Side-chain requirements of a minibinder against a bacterial addiction toxin

The starting design is a 66-residue minibinder that lays its first helix against the toxin of an addiction system from Gammaproteobacteria, with a small contribution from its second helix. All structures and binding effects described here are computational predictions, not experimental measurements.

Target sequence: MSNLSALVGAVLFAWLPEDEHPHQPGPKYRPVLVIDADPEGKRVCLAYGTSQRVDQNGKGEITFRKDEINGLTKDTKFCLGKTKWVPVAPEYLSKTKTAGGLTVLGMTPRNRTDDLVDRLEEVADL

Starting binder sequence: NMILRILRPPLAALFITELFLKIEIFKVKVPGSGGEAKRKVRSLEAQIKTTQEKIEIVEKLIKENQ

This is the structural model for those sequences.
């Protein structure tokens, strides 16, 4: 398993692109969940995260409470149907956009892995 | 506890591996079920089973040292 593939299931911060401009960093540094990796292309697939309406989970949504993932400061919902492939590059993944490493908040807990896969299956018409 | 500090990092790596393998199975199943896909799923299921057996061993050792 490559080092990039070990990020699958990680919660981190990213400048997630908007649908209107999918090939450039987005305007907000927000929590995202890594659901896939492309080591040859040096890209990761990121699912949109929000701290809003975390008690209302629709199809393909999964919420982690802040006490489940050490680096989370708020309960956070991840929308697994709202994804973007982004380069592993500072412009997308670093708070400064210019240098520095990933801000990894933690990993999906083991007891949530089956729930995560079930939620991914709900949006699987990729 | 020194023993727990030695055992927790490899346990975390096994959990990451387990999740990765489960997502790999999901990805293979999404396009449907050809013969090559079925062989890949069986291989991934065997790797998951081996990973889970290793997890059980490490968890037992952790429990015995608490």
């Amino acid at each position: 398993m490559s080092n990039l593939s070990a990020l699958v299931g990680a919660v981190l911060f990213a400048w997630l692109p908007e649908d209107e401009h999918p090939h450039q960093p987005g305007p907000k540094y927000r929590p995202v969940l890594v659901i896939d990796a492309d080591p040859e292309g040096k890209r990761v697939c990121l699912a949109y995260g929000t701290s809003q309406r975390v008690d209302q989970n629709g199809k393909g949504e999964i919420t982690f409470r802040k006490d489940e993932i050490n680096g989370l400061t708020k309960d956070t919902k991840f929308c697994l149907g709202k994804t973007k492939w982004v380069p592993v590059a500072p412009e997308y993944l670093s708070k400064t956009k210019t240098a520095g490493g990933l801000t990894v908040l933690g990993m999906t807990p083991r007891n949530r892995t089956d729930d995560l896969v079930d939620r991914l299956e709900e949006v699987a018409d990729l | 506890n020194m023993i727990l500090r030695i055992l927790r990092p490899p346990l975390a790596a096994l959990f990451i591996t387990e999740l990765f393998l489960k997502i790999e199975i999901f990805k293979v199943k999404v396009p449907g079920s050809g013969g090559e896909a079925k062989r890949k799923v069986r291989s991934l299921e065997a790797q998951i089973k081996t990973t889970q057996e290793k997890i059980e061993i490490v968890e037992k050792l952790i429990k015995e040292n608490q």

Much of the interface is nonpolar. The binder's Ile16 rests on the target's Ala6 and Met107, Leu19 on Thr108 and Thr113, and Phe20 on Met1 and Ser5. Farther along, the binder's Ile23, Phe26 and Val30 cover a helical stretch of the target bearing Leu120, Glu121 and Ala124. The target's Arg110 lies against the binder's Phe15 and Ile55 and forms salt bridges with its Glu18 and Glu59. The binder's Lys22 and Lys27 pair with the target's Asp114 and Asp36, respectively. Each variant is made from and compared with the baseline, the best design up to that point.

The first variant changes phenylalanine 15 to glutamine and lysine 22 to asparagine. In terms of predicted binding, it is a large step backward from the baseline. It cannot be placed reliably on the target, so its contacts are unknown. The mutations remove the ring beside the target's Arg110 and the positive charge facing Asp114, and either loss could be responsible.

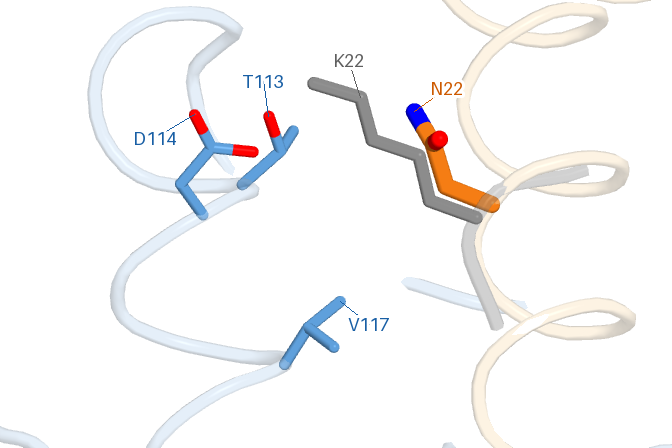
Lysine 22 to asparagine, laid onto the baseline pose near Thr113, Asp114 and Val117, with the old side chain gray, the new one orange and target residues blue. Here and below, any dashes link polar atoms that lie close in one sampled model; some don't hold up in repeat predictions, and the text doesn't count them.

Under isoleucine 16 to leucine and valine 30 to phenylalanine, computed affinity goes down. Leu16 keeps the target's Met107 but loses Ala6, while Phe30 reaches Glu121 as well as Ala124. The binder's Leu19 also leaves the target's Thr108. Leucine's different branching may fit less well, or the added ring may be unhelpful, but the two effects cannot be separated.

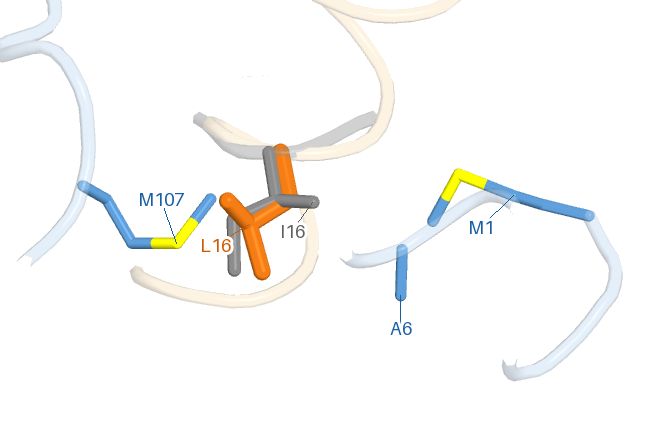
Isoleucine 16 to leucine, beside the target's Met1, Ala6 and Met107.

The predicted affinity conferred by glutamate 18 to tyrosine and lysine 22 to glutamate trails that of the baseline by a wide margin. No dependable binding mode emerges. The original residues form salt bridges with the target's Arg110 and Asp114. Tyrosine lacks the charge for the former, and glutamate would be expected to repel the latter.

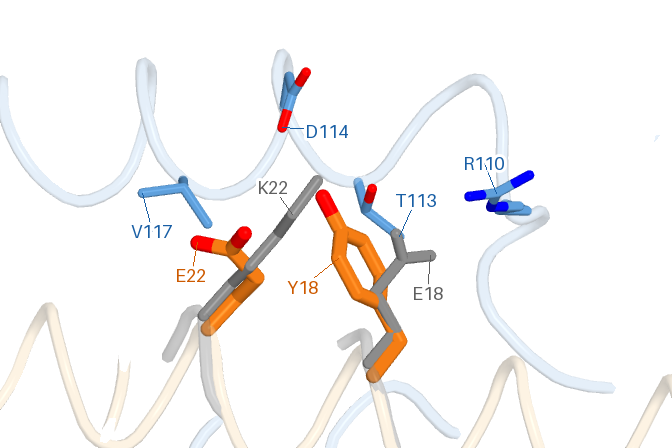
Glutamate 18 to tyrosine and lysine 22 to glutamate, laid onto the baseline pose near the target's Arg110 and Asp114.

After phenylalanine 20 to isoleucine and isoleucine 23 to valine, modelled binding is weaker. Ile20 retains the target's Ser5 but loses Met1, and Val23 leaves Leu120 and only grazes Val8 and Ile35. Elsewhere, the binder's Leu19 trades the target's Thr108 for Val8, and Lys22 gains a hydrogen bond to the target's Thr113. Both new side chains are smaller, which suggests a less well filled interface.

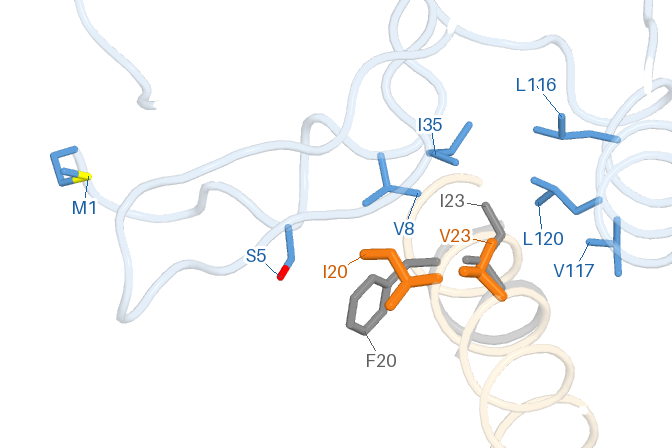
Phenylalanine 20 to isoleucine and isoleucine 23 to valine, with the target's Met1, Ser5, Val8, Ile35 and Leu120.

The variant combining phenylalanine 15 to tyrosine with glutamate 18 to arginine looks, in the predictions, like a far worse binder than the baseline. Its position on the target is uncertain. Both original residues engage the target's Arg110, and an arginine at position 18 would turn attraction into repulsion. That is a plausible cause, although the added hydroxyl at position 15 may also contribute.

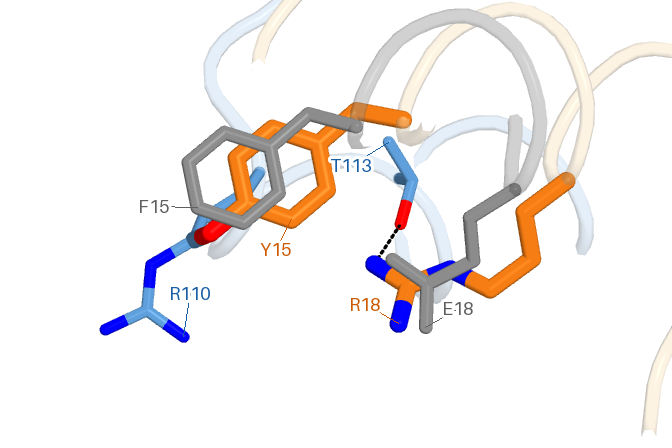
Phenylalanine 15 to tyrosine and glutamate 18 to arginine, near the target's Arg110 and Thr113.

Carrying leucine 19 to valine and phenylalanine 20 to asparagine, the design is expected to bind far more weakly than the baseline. No trustworthy complex is obtained. Valine shortens the side chain that reaches the target's Thr108 and Thr113, and asparagine puts a small polar amide where a ring covers Met1 and Ser5. Together they probably remove too much nonpolar surface.

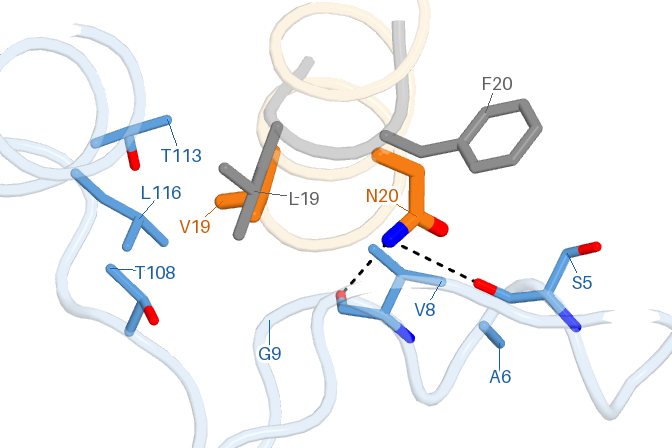
Leucine 19 to valine and phenylalanine 20 to asparagine, with the target's Ser5, Val8, Thr108 and Thr113.

For predicted binding, phenylalanine 26 to tryptophan with lysine 27 to valine is a major setback. The variant finds no well-defined position. Tryptophan may be too bulky for the site formed by the target's Leu120, Glu121 and Ala124, while valine offers no polar group to Asp36 and is less suited to a helix than lysine.

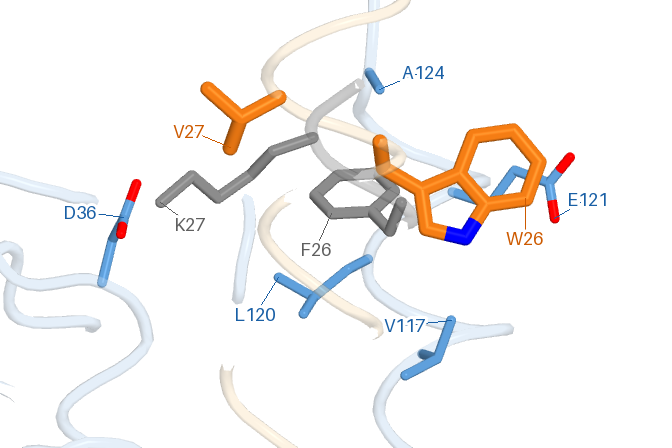
Phenylalanine 26 to tryptophan and lysine 27 to valine, with the target's Asp36, Leu120, Glu121 and Ala124.

Under lysine 54 to glutamine, computed affinity holds roughly steady. This position lies on the binder's second helix, and neither side chain makes lasting contact with the target, which probably explains why the charge matters little. The starting design remains the baseline.

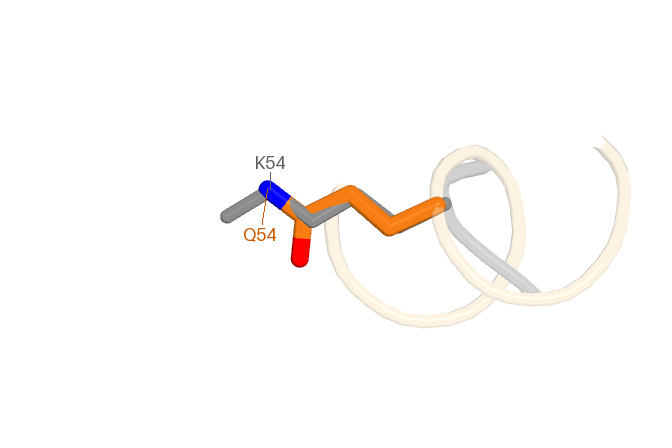
Lysine 54 to glutamine, with no target residue near enough to be drawn.

The affinity predicted with lysine 22 to tyrosine and lysine 27 to glutamate falls far short of the baseline's. The arrangement of the complex is unresolved. The mutations remove the lysines paired with the target's Asp114 and Asp36, and Glu27 would bring more negative charge toward Asp36, which already lies close to the binder's Glu24.

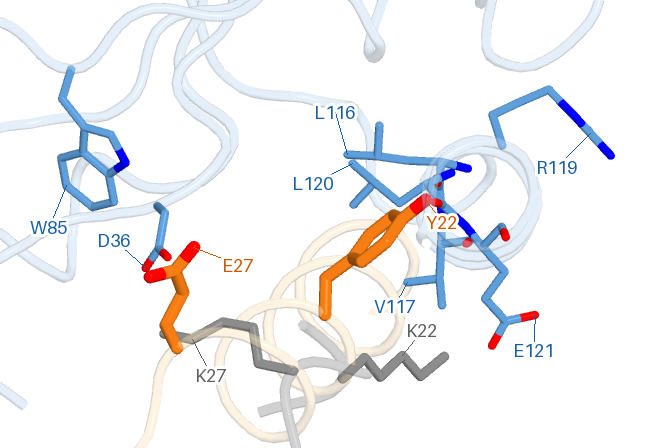
Lysine 22 to tyrosine and lysine 27 to glutamate, laid onto the baseline pose with the target's Asp36, Val117, Leu120 and Glu121.

Modelled binding after isoleucine 16 to proline is much weaker. The binder cannot be located on the target with any certainty. Proline lacks the backbone amide hydrogen used in helical hydrogen bonding, so it may distort the first helix as well as give up isoleucine's fit against the target's Ala6 and Met107.

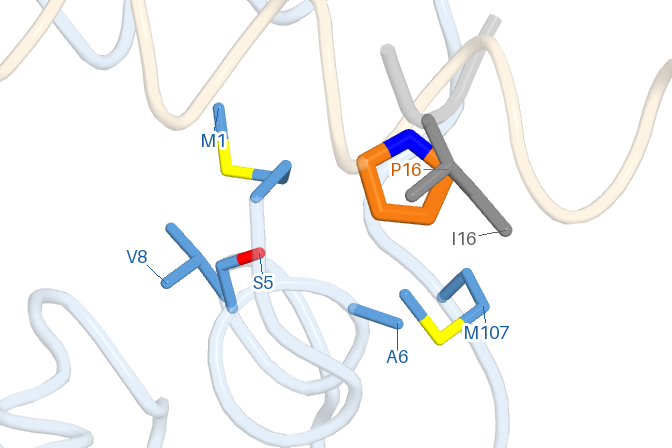
Isoleucine 16 to proline, near the target's Ser5, Ala6 and Met107.

The variant with proline 31 to alanine and lysine 54 to glutamine looks computationally like a better binder than the baseline. Neither position touches the target consistently, before or after, so contacts do not explain the gain. Since Gln54 alone makes little difference, Ala31 is the likelier cause, perhaps because alanine steadies the end of the first helix. Both mutations enter the baseline.

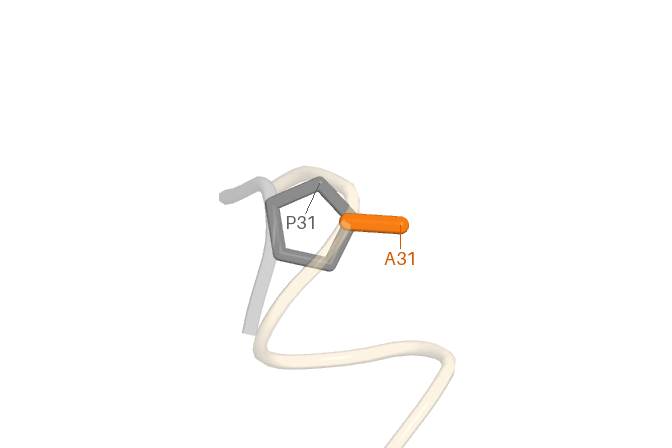
Proline 31 to alanine, with no target residue within drawing range.

With proline 10 to lysine and leucine 19 to isoleucine, the design is expected to be a stronger binder than the new baseline. Position 10 has no persistent target contact in either form, and Ile19 meets the target's Thr108 and Thr113 as leucine does. The binder's Lys22 now also leans on Thr113. A more regular helix or a closer fit at position 19 could account for the gain, and both mutations are carried forward.

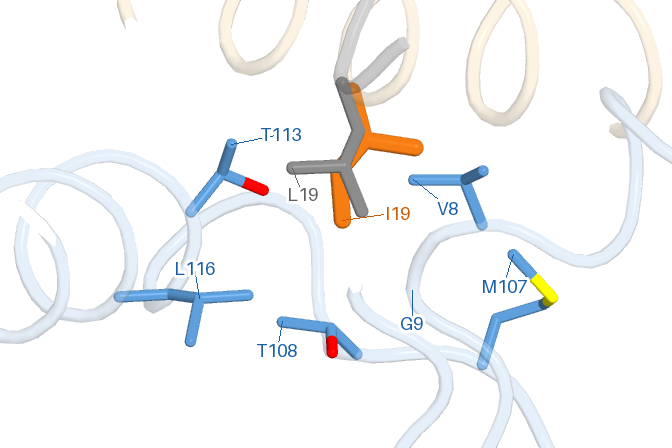
Leucine 19 to isoleucine, among the target's Val8, Met107, Thr108 and Thr113.

In terms of predicted binding, lysine 27 to asparagine is an improvement over the baseline. Asn27 gives up the salt bridge with the target's Asp36 but stays against that residue and forms a hydrogen bond to the backbone of Ile35. The binder's Ile19 shifts from the target's Thr108 to Met107, and Ile23 loses the target's Leu120. A short amide held to the backbone may locate the helix more precisely than a flexible lysine. Asn27 is retained.

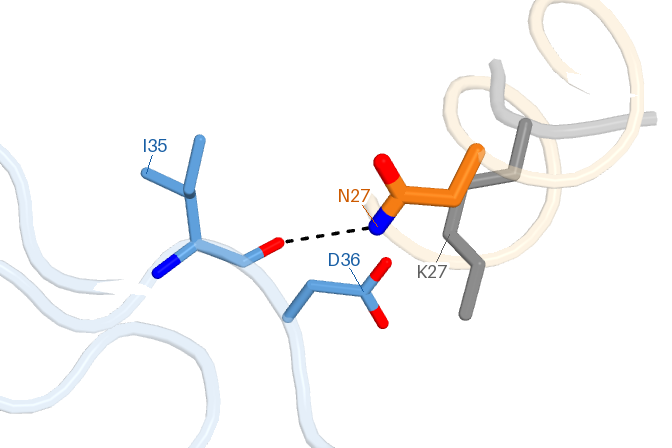
Lysine 27 to asparagine, beside the target's Ile35 and Asp36.

Under phenylalanine 20 to isoleucine and phenylalanine 26 to threonine, computed affinity drops sharply. No reliable placement is found. In the current baseline, Phe20 covers the target's Met1, Ser5 and Val8, and Phe26 spans Leu120, Glu121, Ala124 and Leu126. Smaller, beta-branched side chains probably cannot cover such broad patches.

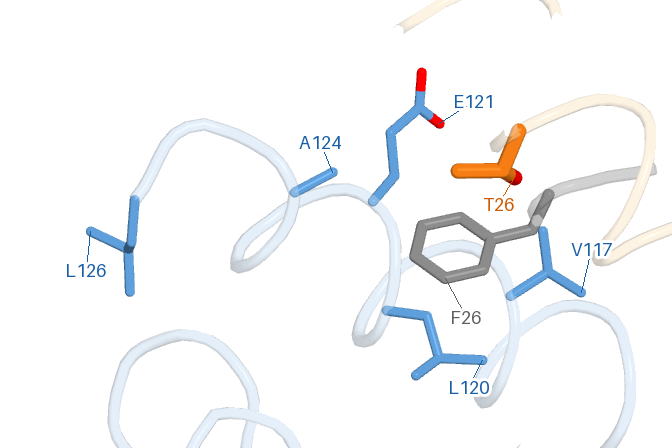
Phenylalanine 26 to threonine, facing the target's Leu120, Glu121, Ala124 and Leu126.

The predicted affinity conferred by phenylalanine 26 to tyrosine trails that of the baseline. Tyr26 stays on the target's Leu120 and Glu121 and forms a hydrogen bond to the Leu120 backbone, but it loses Ala124 and Leu126. The binder's Ile23 regains Leu120. The new bond apparently does not repay the lost nonpolar contact and the cost of taking a hydroxyl out of water.

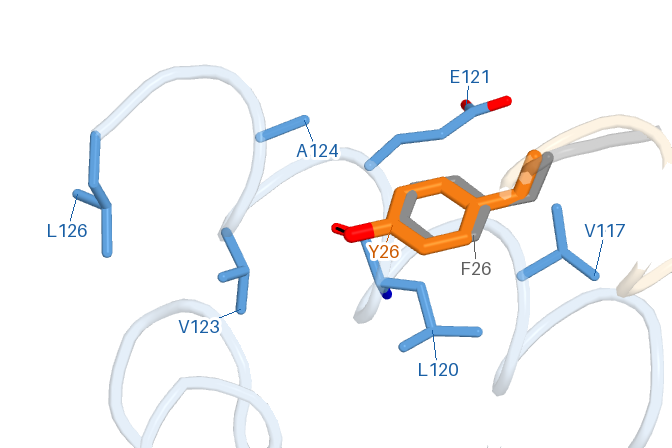
Phenylalanine 26 to tyrosine, with the target's Leu120, Glu121, Ala124 and Leu126.

Following glutamate 24 to glutamine and glutamine 52 to aspartate, modelled binding is weaker. Gln24 removes a like charge near the target's Asp36 and only brushes that residue. On the second helix, Asp52 turns a glancing contact with the target's Arg110 into a salt bridge. Both changes appear favorable, so the contacts leave this result unexplained.

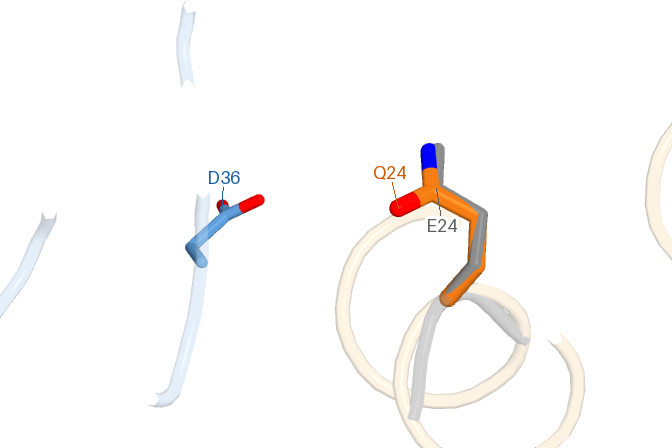
Glutamate 24 to glutamine, next to the target's Asp36.

The variant with isoleucine 23 to proline and isoleucine 55 to aspartate looks, by prediction, like a much poorer binder than the baseline. Its binding mode is indeterminate. Proline replaces a side chain resting on the target's Val8 and may kink the first helix, while aspartate removes the nonpolar surface against Arg110, despite offering a complementary charge.

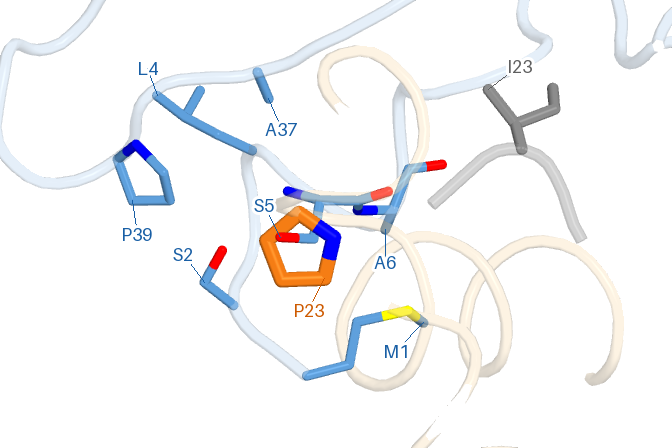
Isoleucine 23 to proline, laid onto the baseline pose with the target's Met1, Leu4, Ser5 and Ala37.

The best design overall carries proline 10 to lysine, leucine 19 to isoleucine, lysine 27 to asparagine, proline 31 to alanine and lysine 54 to glutamine. It is predicted to bind far better than the starting design, and its interface is modelled with confidence.

Final binder sequence: NMILRILRPKLAALFITEIFLKIEIFNVKVAGSGGEAKRKVRSLEAQIKTTQEQIEIVEKLIKENQ

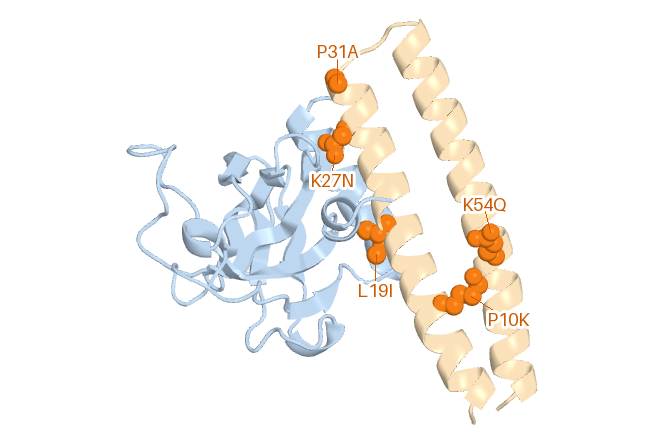
The final complex, with the target pale blue, the binder pale orange and the side chains that differ from the start as orange spheres.

Against this target, the predictions favor a helix with a well-filled nonpolar face. The binder's Ile16, Ile19 and Ile23 lie over the target's Ala6, Val8, Met107 and Thr113, with Phe20 on the target's N-terminal residues and Phe26 on the patch from Leu120 to Leu126. The preference for phenylalanine is clearest at position 26, where even tyrosine fares worse. Around this face, the predictions favor Phe15, Ile55 and an acidic Glu18 at the target's Arg110, a basic Lys22 opposite Asp114, and a neutral Asn27 that reaches the backbone of Ile35. Most of these preferences rest on paired mutations and are correspondingly less certain.

The predictions disfavor proline within the binding face, smaller side chains on the nonpolar patches, and lost or reversed charges at binder positions 18 and 22. Replacing prolines outside the contact area appears worthwhile, whereas an added hydrogen bond or salt bridge does not by itself ensure stronger predicted binding.